# Nanobody variants against a (2Fe-2S) ferredoxin domain-containing protein

Target, a (2Fe-2S) ferredoxin domain-containing protein from Alphaproteobacteria: MKRVRSNWQGAVLVCGKCQKKLKGGFGPKRKNSLTKELRAHCGLAKGRKGRLGIVEVKCLDICPKKAVVALNTNHSGVWQIIEPGSDMEHVTAALGIDCQAEPGS

Starting nanobody, numbered sequentially along the chain: QVQLVESGGGLVQPGGSLRLSCAASGFTISDYAMGWYRQAPGKQRELVARFYSDRPSKYADSVKGRFTISGDNAKNTVYLQMNSLKPEDTAVYYCNALDIRGIITRDGPRYWGQGTQVTVSS

Here is the predicted structure of the unmutated complex.
């Protein structure tokens, strides 16, 4: 058996329990999960072929009241608490991911 | 009162260099993600570079190797050194600051400068 190759240069971990409790809260009509909105903003495909993984984890043991906990594995010493309605430029800057969705990609 | 004041724009020939400055007042740049954005006529605004006090800077692919962002905490100023300039770098360049040290909220502090024109033309 061989190793599986990936294009990931890192990952963002997003608390799944936080997202389930919040039931959306992001995007233009606040219908999207943080995970979905990050992928859309960054133009990321799901799976190992994207340059950055967006991974839902079950629980991060930080239970904010109406927010989502997320972290960048490349800067894992700092976890972000992100409230609904936050825009993706701010969120991605705080996570230290510099993604720009290319028009027409 | 928060202000971001850009300077250093101008007209330059292809292959030339410019250094943009963004002097900040009313907050400490080490508490923020500082950035340079640009917008050319008819195009969407794009992130050029982002400076962090505690992690490596980030660059758009189109400027990697030519542009360098840096910060001077003592002067509360962020710089963009632009080398090997091309006509496609022509744009209005904006300084931006995003508060990243607290909880990220809808109304979290963010600030924009007025912009400085960079024109690369023979």
């Amino acid at each position: 058996m061989k190793r599986v190759r990936s294009n990931w240069q890192g990952a963002v971990l997003v608390c799944g329990k936080c997202q389930k409790k919040l039931k959306g809260g992001f995007g233009p009509k606040r219908k999207n999960s943080l995970t979905k909105e990050l992928r859309a903003h960054c133009g990321l495909a799901k799976g190992r072929k994207g340059r950055l993984g967006i991974v839902e984890v079950k629980c991060l043991d930080i239970c904010p009241k109406k927010a989502v906990v997320a972290l960048n594995t490349n800067h894992s010493g700092v976890w972000q608490i992100i409230e609904p309605g936050s825009d993706m430029e701010h969120v991605t800057a705080a996570l230290g991911i510099d993604c720009q969705a290319e028009p027409g990609s | 009162q928060v202000q971001l004041v850009e300077s250093g724009g101008g007209l330059v020939q292809p292959g030339g260099s410019l250094r943009l400055s963004c002097a900040a007042s009313g907050f400490t740049i080490s508490d923020y993600a500082m950035g340079w954005y640009r917008q050319a006529p008819g195009k969407q605004r794009e992130l050029v570079a982002r400076f962090y006090s505690d992690r490596p800077s980030k660059y758009a692919d189109s400027v990697k190797g030519r542009f360098t962002i840096s910060g001077d905490n003592a002067k509360n100023t962020v710089y963009l050194q632009m080398n090997s300039l091309k006509p496609e770098d022509t744009a209005v360049y904006y300084c931006n600051a995003l508060d990243i040290r607290g909880i990220i909220t809808r109304d979290g502090p963010r600030y924009w400068g007025q912009g400085t024109q960079v024109t690369v033309s023979s």

Every structure and binding effect described here is a computed prediction, not a measurement.

## The target's helix and neighbouring strand

Problem. How does R110N, in the binder's CDR3, compare with the starting sequence?

Solution. It comes out far behind in the prediction. The binder's Arg110 forms a salt bridge with target Asp87, and both hydrogen-bonds to and rests against target His90. Asparagine is shorter and neutral, so lost reach or charge may be responsible, although the variant has no reliable pose to inspect. Arg110 stays.

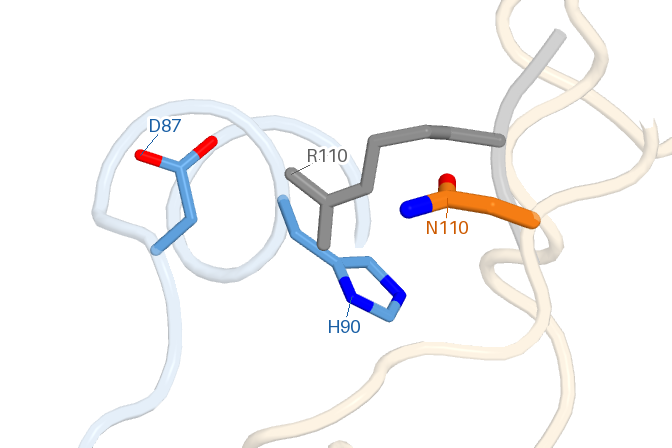
R110N beside target Asp87 and His90, with the old side chain gray, the new one orange and target residues blue. These views use one predicted model apiece and draw its polar contacts as dashes; the description keeps to bonds found in a majority of the models.

Problem. What happens with Y52L+I103L, in CDR2 and CDR3 respectively?

Solution. The variant scores far below the parent sequence and cannot be placed with confidence. The binder's Tyr52 lies against target Ala93 and Gly96 and hydrogen-bonds to the Ala93 backbone, while its Ile103 touches target Ile81 and Glu83. Leucine removes the ring and hydroxyl at one site and shifts the branching at the other. Either could matter, and neither is kept.

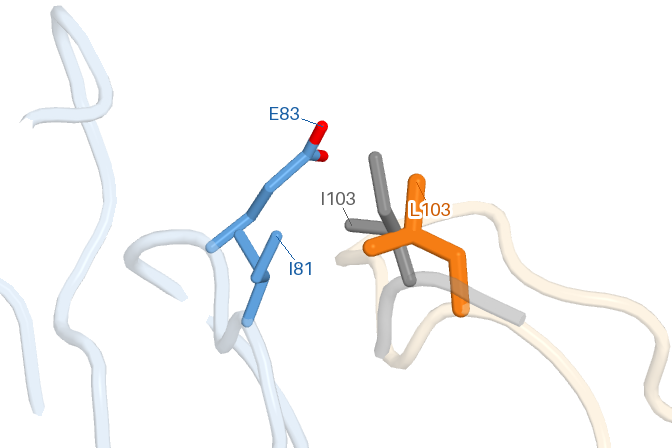
I103L beside target Ile81 and Glu83.

Problem. What does Y52R do on its own?

Solution. The prediction puts it far behind, without a dependable pose. Arginine can donate hydrogen bonds, but it is flexible and charged. The small Ala93 side chain on the target's helix plausibly suits a flat ring better, so the binder retains Tyr52.

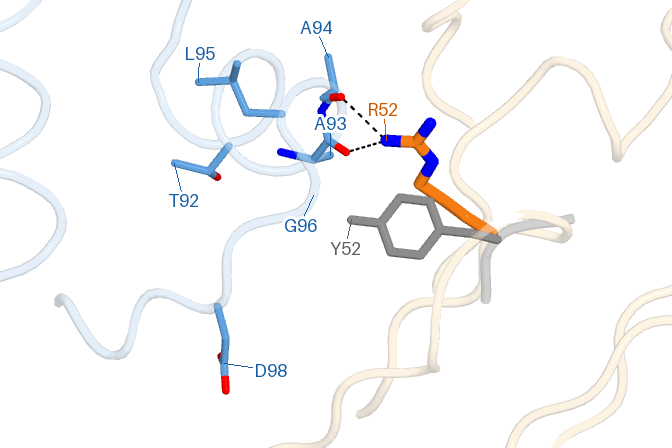
Y52R beside the target stretch from Thr92 to Gly96, and Asp98.

## The target's Glu83 and Ser86

Problem. What follows from removing one methyl group in CDR3 with T105S?

Solution. This variant scores above the parent sequence. Like threonine, the binder's Ser105 sits against target Glu83, and it adds a backbone hydrogen bond to target Ser86. An unbranched side chain may let CDR3 settle more easily along this target loop. T105S is carried forward.

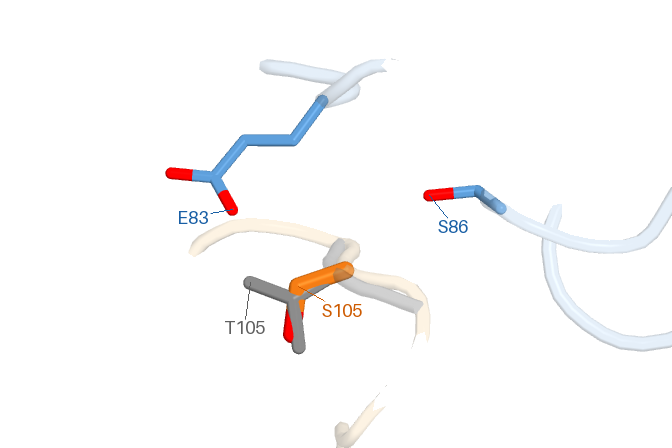
T105S beside target Glu83 and Ser86.

Problem. How does D54Q+I103Y fare on that background?

Solution. It comes out behind in the prediction. In CDR2, Asp54 only grazes target His75, and Gln54 finds no steady partner. Tyr103 keeps the contacts with target Ile81 and Glu83 and adds a hydrogen bond to Glu83, while the binder's Ile100 and Gly102 gain backbone bonds to target Gln80 and Ile81.

However, the binder's Tyr52 leaves target Gly96, and hydrogen bonds disappear from its Arg55 to target His75 and its Ser105 to target Ser86. These losses may outweigh the gains, but neither change is isolated. Both are dropped.

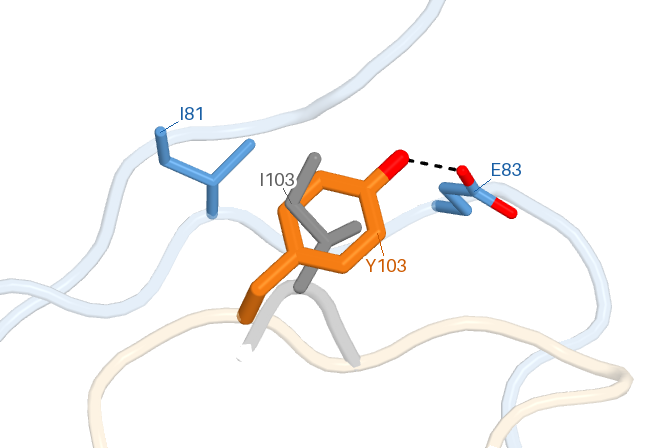
I103Y beside target Ile81 and Glu83.

## Around the target's His90

Problem. What is the effect of P109G in CDR3?

Solution. The variant comes out ahead in the prediction. Both proline and glycine merely brush target His90. Elsewhere, the binder's Lys58 gains a hydrogen bond to the target's Gly96 backbone and its Arg110 settles against target Asp87. Its Tyr52 loses target Gly96, and its Ser105 loses target Glu83 and Ser86. This mixed exchange gives no clear explanation, though glycine's backbone freedom may ease the loop's fit. P109G joins the parent sequence.

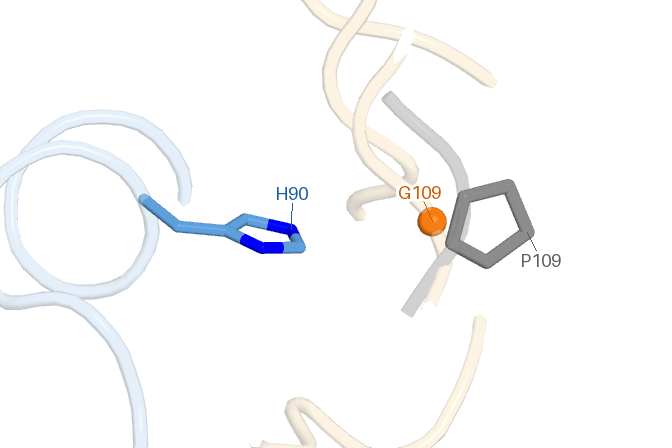
P109G beside target His90.

Problem. What if the same position takes a ring, through G109H?

Solution. It scores far below the parent sequence. Histidine still hardly reaches target His90. The binder's Ser105 regains target Glu83, its Arg110 trades packing on target Asp87 for a salt bridge, and its Lys58 loses the bond to target Gly96. Those shifts hardly account for so large a drop, which may reflect the loop's own shape. Gly109 remains.

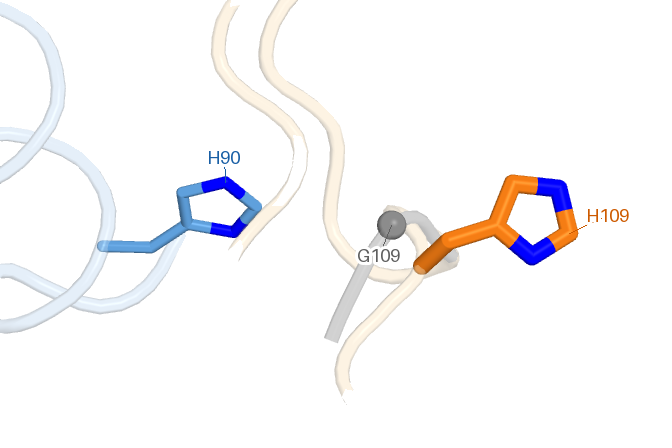
G109H beside target His90.

Problem. How does the smaller side chain of L98V perform in CDR3?

Solution. The prediction places it behind the parent sequence. Leu98 rests on target His90, and valine touches both His90 and Ala93. The binder also gains contacts from Ile104 to target Gln80 and Ser105 to target Glu83, plus the Arg110 salt bridge to target Asp87, but Arg110 loses its hydrogen bond to His90. Additional contacts need not mean a better fit, and the change is discarded.

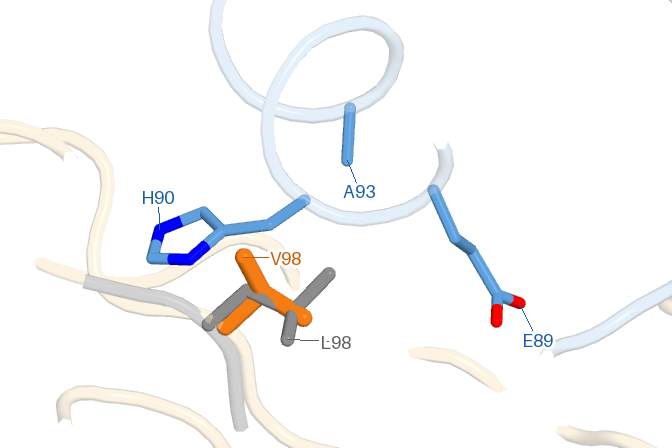
L98V beside target Glu89, His90 and Ala93.

Problem. What do two CDR3 changes, L98Y+R106P, do together?

Solution. The pair scores above the parent sequence. Where leucine touches only target His90, Tyr98 spans Glu89, His90 and Ala93 on the helix. The binder's Arg106 touches target Gly85 but lies near the similarly charged target Arg30. Proline removes that charge and contacts both Gly85 and Ser86.

Broader coverage and less repulsion could each help, despite lost hydrogen bonds from the binder's Lys58 to target Gly96 and its Arg110 to target His90. The credit cannot be divided, and both changes are carried forward.

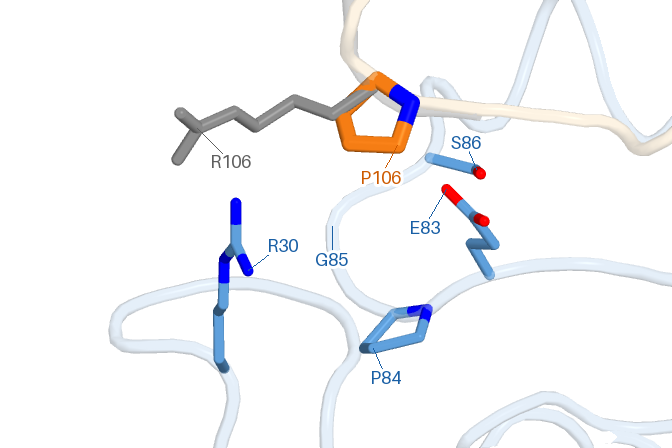
R106P beside target Arg30 and the loop from Glu83 to Ser86.

## The helix face and its flanking strand

Problem. How does D54N+I100P compare with the updated parent sequence?

Solution. It falls far behind in the prediction, with no trustworthy pose. In the parent sequence, the binder's Asp54 now hydrogen-bonds to target His75, while its Ile100 covers target Ala94 and makes a backbone hydrogen bond to target Gln80. Asparagine removes a charge, and proline restricts the backbone and lacks an amide hydrogen. Either could disturb these contacts, and neither is adopted.

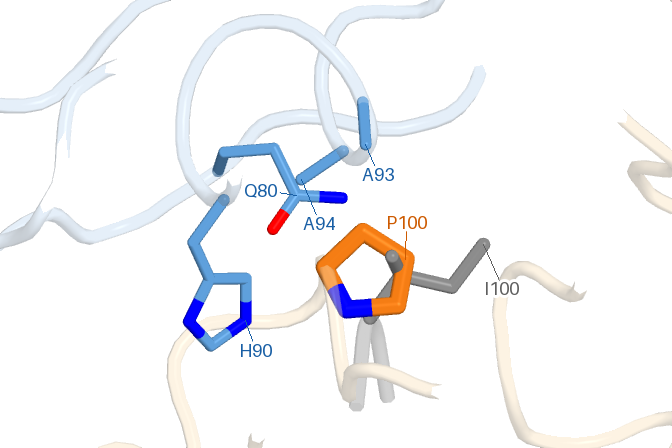
I100P, laid onto the parent sequence's pose, beside target Gln80, His90, Ala93 and Ala94.

Problem. What results from R50M in CDR2?

Solution. This variant scores far below the parent sequence. The binder's Arg50 lies against target Ala93, which methionine scarcely touches. Its framework Tyr37 also loses target Glu89, and its Ile100 loses the backbone bond to target Gln80. Arginine may therefore help seat the wider interface in a way that a shorter, neutral chain cannot. Arg50 is retained.

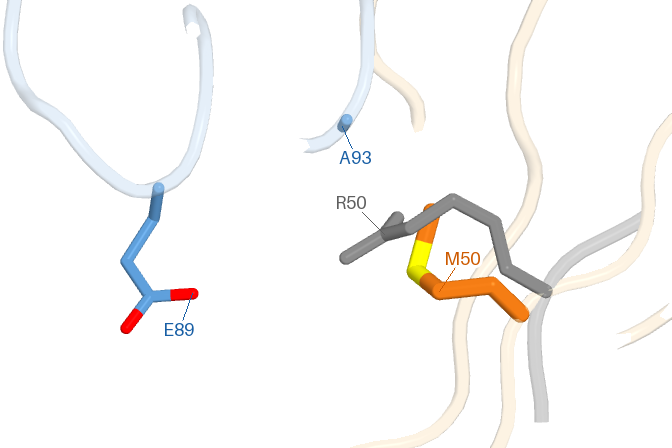
R50M beside target Glu89 and Ala93.

Problem. How does a larger ring fare in Y98W?

Solution. Tryptophan comes out behind tyrosine in the prediction. Both touch target Glu89, His90 and Ala93, so the contacts do not explain the difference. The extra bulk may simply fit the helix surface less well. Tyr98 stays in the binder.

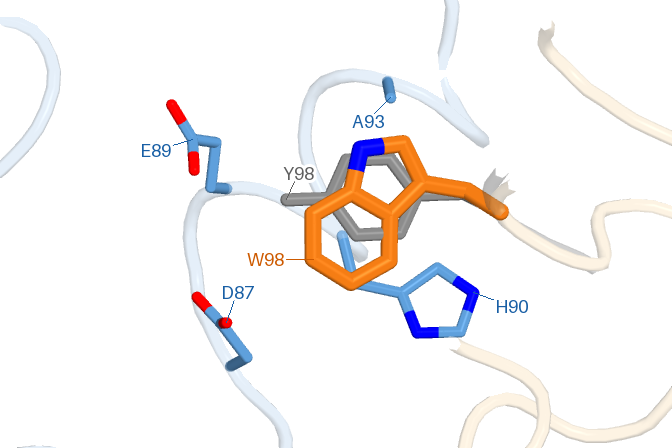
Y98W beside target Asp87, Glu89, His90 and Ala93.

Problem. What happens when CDR3 receives G102W+P106L?

Solution. The variant scores far below the parent sequence, and its placement is uncertain. The binder's Gly102 just skims target Gln80, while its Pro106 fits against target Gly85 and Ser86. Tryptophan adds bulk where there was no side chain, and leucine releases proline's backbone constraint. Either might reshape the loop, and both are set aside.

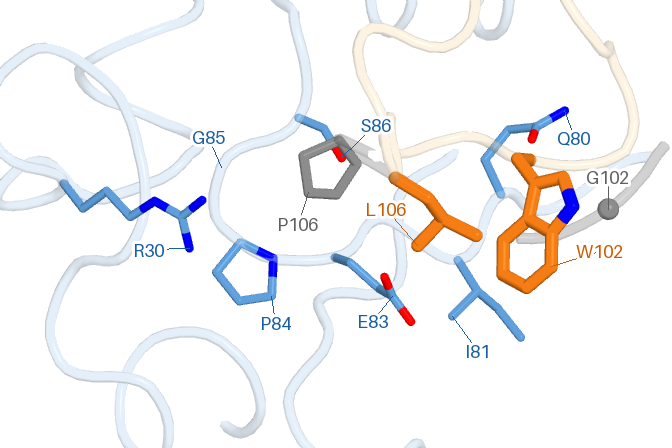
G102W+P106L, laid onto the parent sequence's pose, beside target Arg30, Gln80, Ile81 and Glu83 to Ser86.

Problem. What is the outcome of I104L+R110F, also in CDR3?

Solution. The pair lands far behind in the prediction and yields no convincing pose. The binder's Ile104 pairs its backbone with target Ile81 and Glu83, makes a backbone bond to Ser86, and nestles against Ile82, His90, Val91 and Ala94. Leucine's different branching could upset that fit. Phenylalanine, meanwhile, removes the positive charge of the binder's Arg110, which lies on target Asp87 and His90. Since R110N alone also scores far below its parent sequence, leucine cannot be singled out. Neither change is kept.

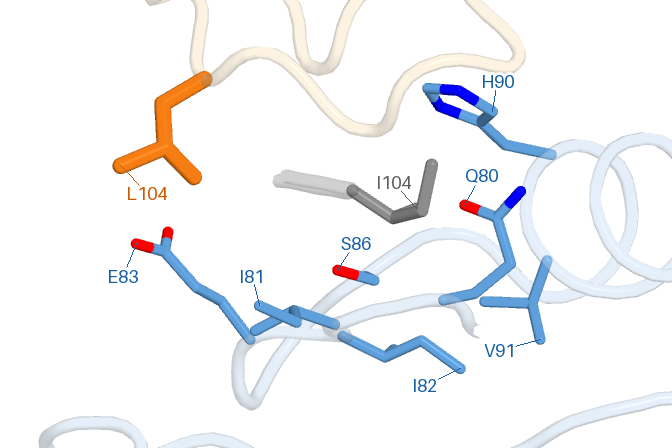
I104L, laid onto the parent sequence's pose, beside target Gln80 to Glu83, Ser86, His90 and Val91.

## The target's helix from Glu89 to Ala93

Problem. How does G109Y affect the binder?

Solution. It scores far below the parent sequence. Like glycine, tyrosine makes only glancing contact with target His90. The binder's Arg110 regains its salt bridge to target Asp87, but its Tyr37, Ile100 and Pro106 lose their respective contacts with target Glu89, Gln80 and Ser86. With proline, histidine and tyrosine all behind glycine, the loop seems to need flexibility or room here. Gly109 is preserved.

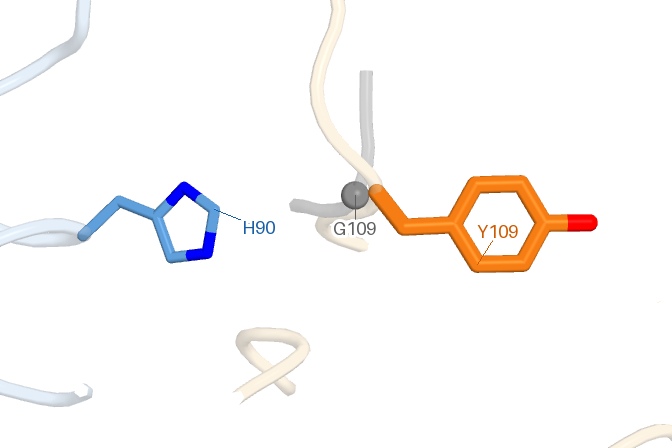
G109Y beside target His90.

Problem. What does the smaller ring of Y98H do?

Solution. The variant comes out behind in the prediction. Histidine keeps the contacts with target Glu89, His90 and Ala93, and backbone hydrogen bonds appear from the binder's Asp61 to target Gln100 and its Ser105 to target Ser86. These contacts leave the decline unexplained, though a smaller, more polar ring may cover the helix less well. Tyrosine stays.

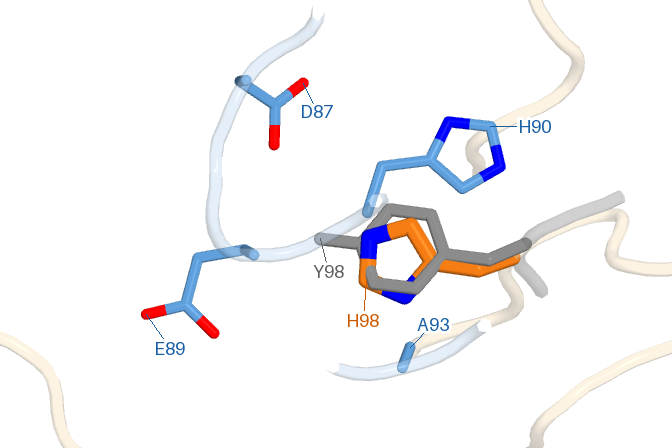
Y98H beside target Asp87, Glu89, His90 and Ala93.

Problem. What about an acidic side chain, as in Y98E?

Solution. Glutamate scores below the parent sequence's tyrosine. It still touches target His90 and Ala93 but loses Glu89, whose negative charge may repel it. The binder recovers the Ser105 backbone bond to target Ser86 and the Arg110 salt bridge to target Asp87, apparently without making up the difference. The change is not adopted.

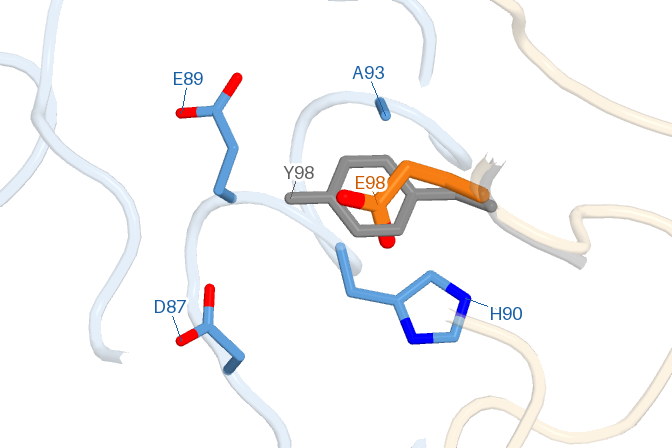
Y98E beside target Asp87, Glu89, His90 and Ala93.

Problem. How does Y52D+Y98N perform?

Solution. The prediction leaves it far behind, with no well-defined pose. Both binder tyrosines rest on target Ala93, with Tyr52 also bonding to its backbone and Tyr98 extending over Glu89 and His90. Short polar side chains probably cannot cover this surface. Each position also loses ground with other single replacements, so both changes may contribute. Both tyrosines remain.

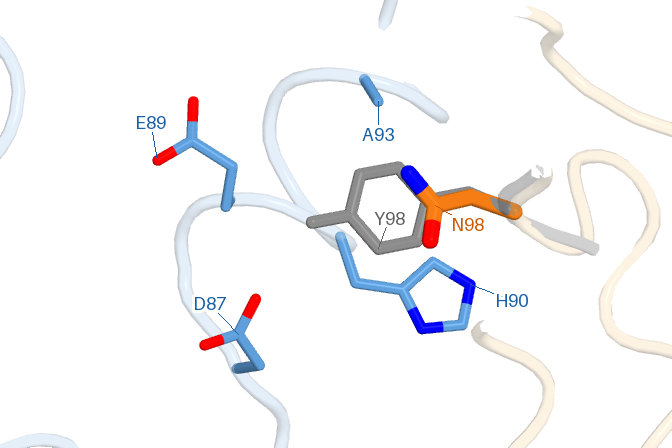
Y98N, laid onto the parent sequence's pose, beside target Asp87, Glu89, His90 and Ala93.

## What this target wants from a binder

The best design carries L98Y+T105S+R106P+P109G. It comes out far ahead of the starting nanobody in the prediction, with a confidently modelled interface.

Its sequence is: QVQLVESGGGLVQPGGSLRLSCAASGFTISDYAMGWYRQAPGKQRELVARFYSDRPSKYADSVKGRFTISGDNAKNTVYLQMNSLKPEDTAVYYCNAYDIRGIISPDGGRYWGQGTQVTVSS

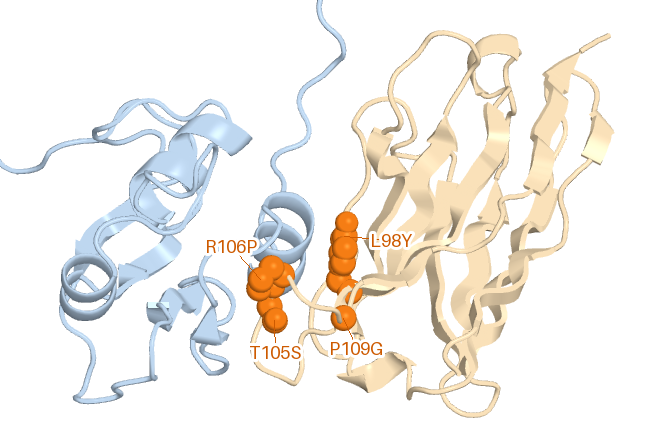
The whole final complex, with the target pale blue, the binder pale orange and side chains that differ from the start as orange spheres.

The predictions favor a binder that covers the target's helix from Glu89 to Ala94 while pairing CDR3 with the neighbouring strand. On the helix, they favor tyrosine at binder positions 52 and 98 and arginine at 50, all touching target Ala93. The binder's Tyr37 meets target Glu89, and its Asp54 and Arg55 hydrogen-bond to target His75. The branched, hydrophobic Ile100, Ile103 and Ile104 line the strand and helix, with Ile104 supplying the backbone pairing, although none is varied alone.

Along the target's Glu83 to Asp87 stretch, the predictions favor a small serine at binder position 105 and a long, positive arginine at 110, with glycine preceding it at 109. Proline at 106 avoids a like charge near target Arg30, but its gain is seen only together with Tyr98.

They disfavor rings at binder position 109, a larger, smaller or acidic replacement for Tyr98, and the tested substitutions of Arg50, Tyr52 and Arg110. An extra hydrogen bond or salt bridge is no sufficient guide, since several variants gain one and still come out behind in the prediction.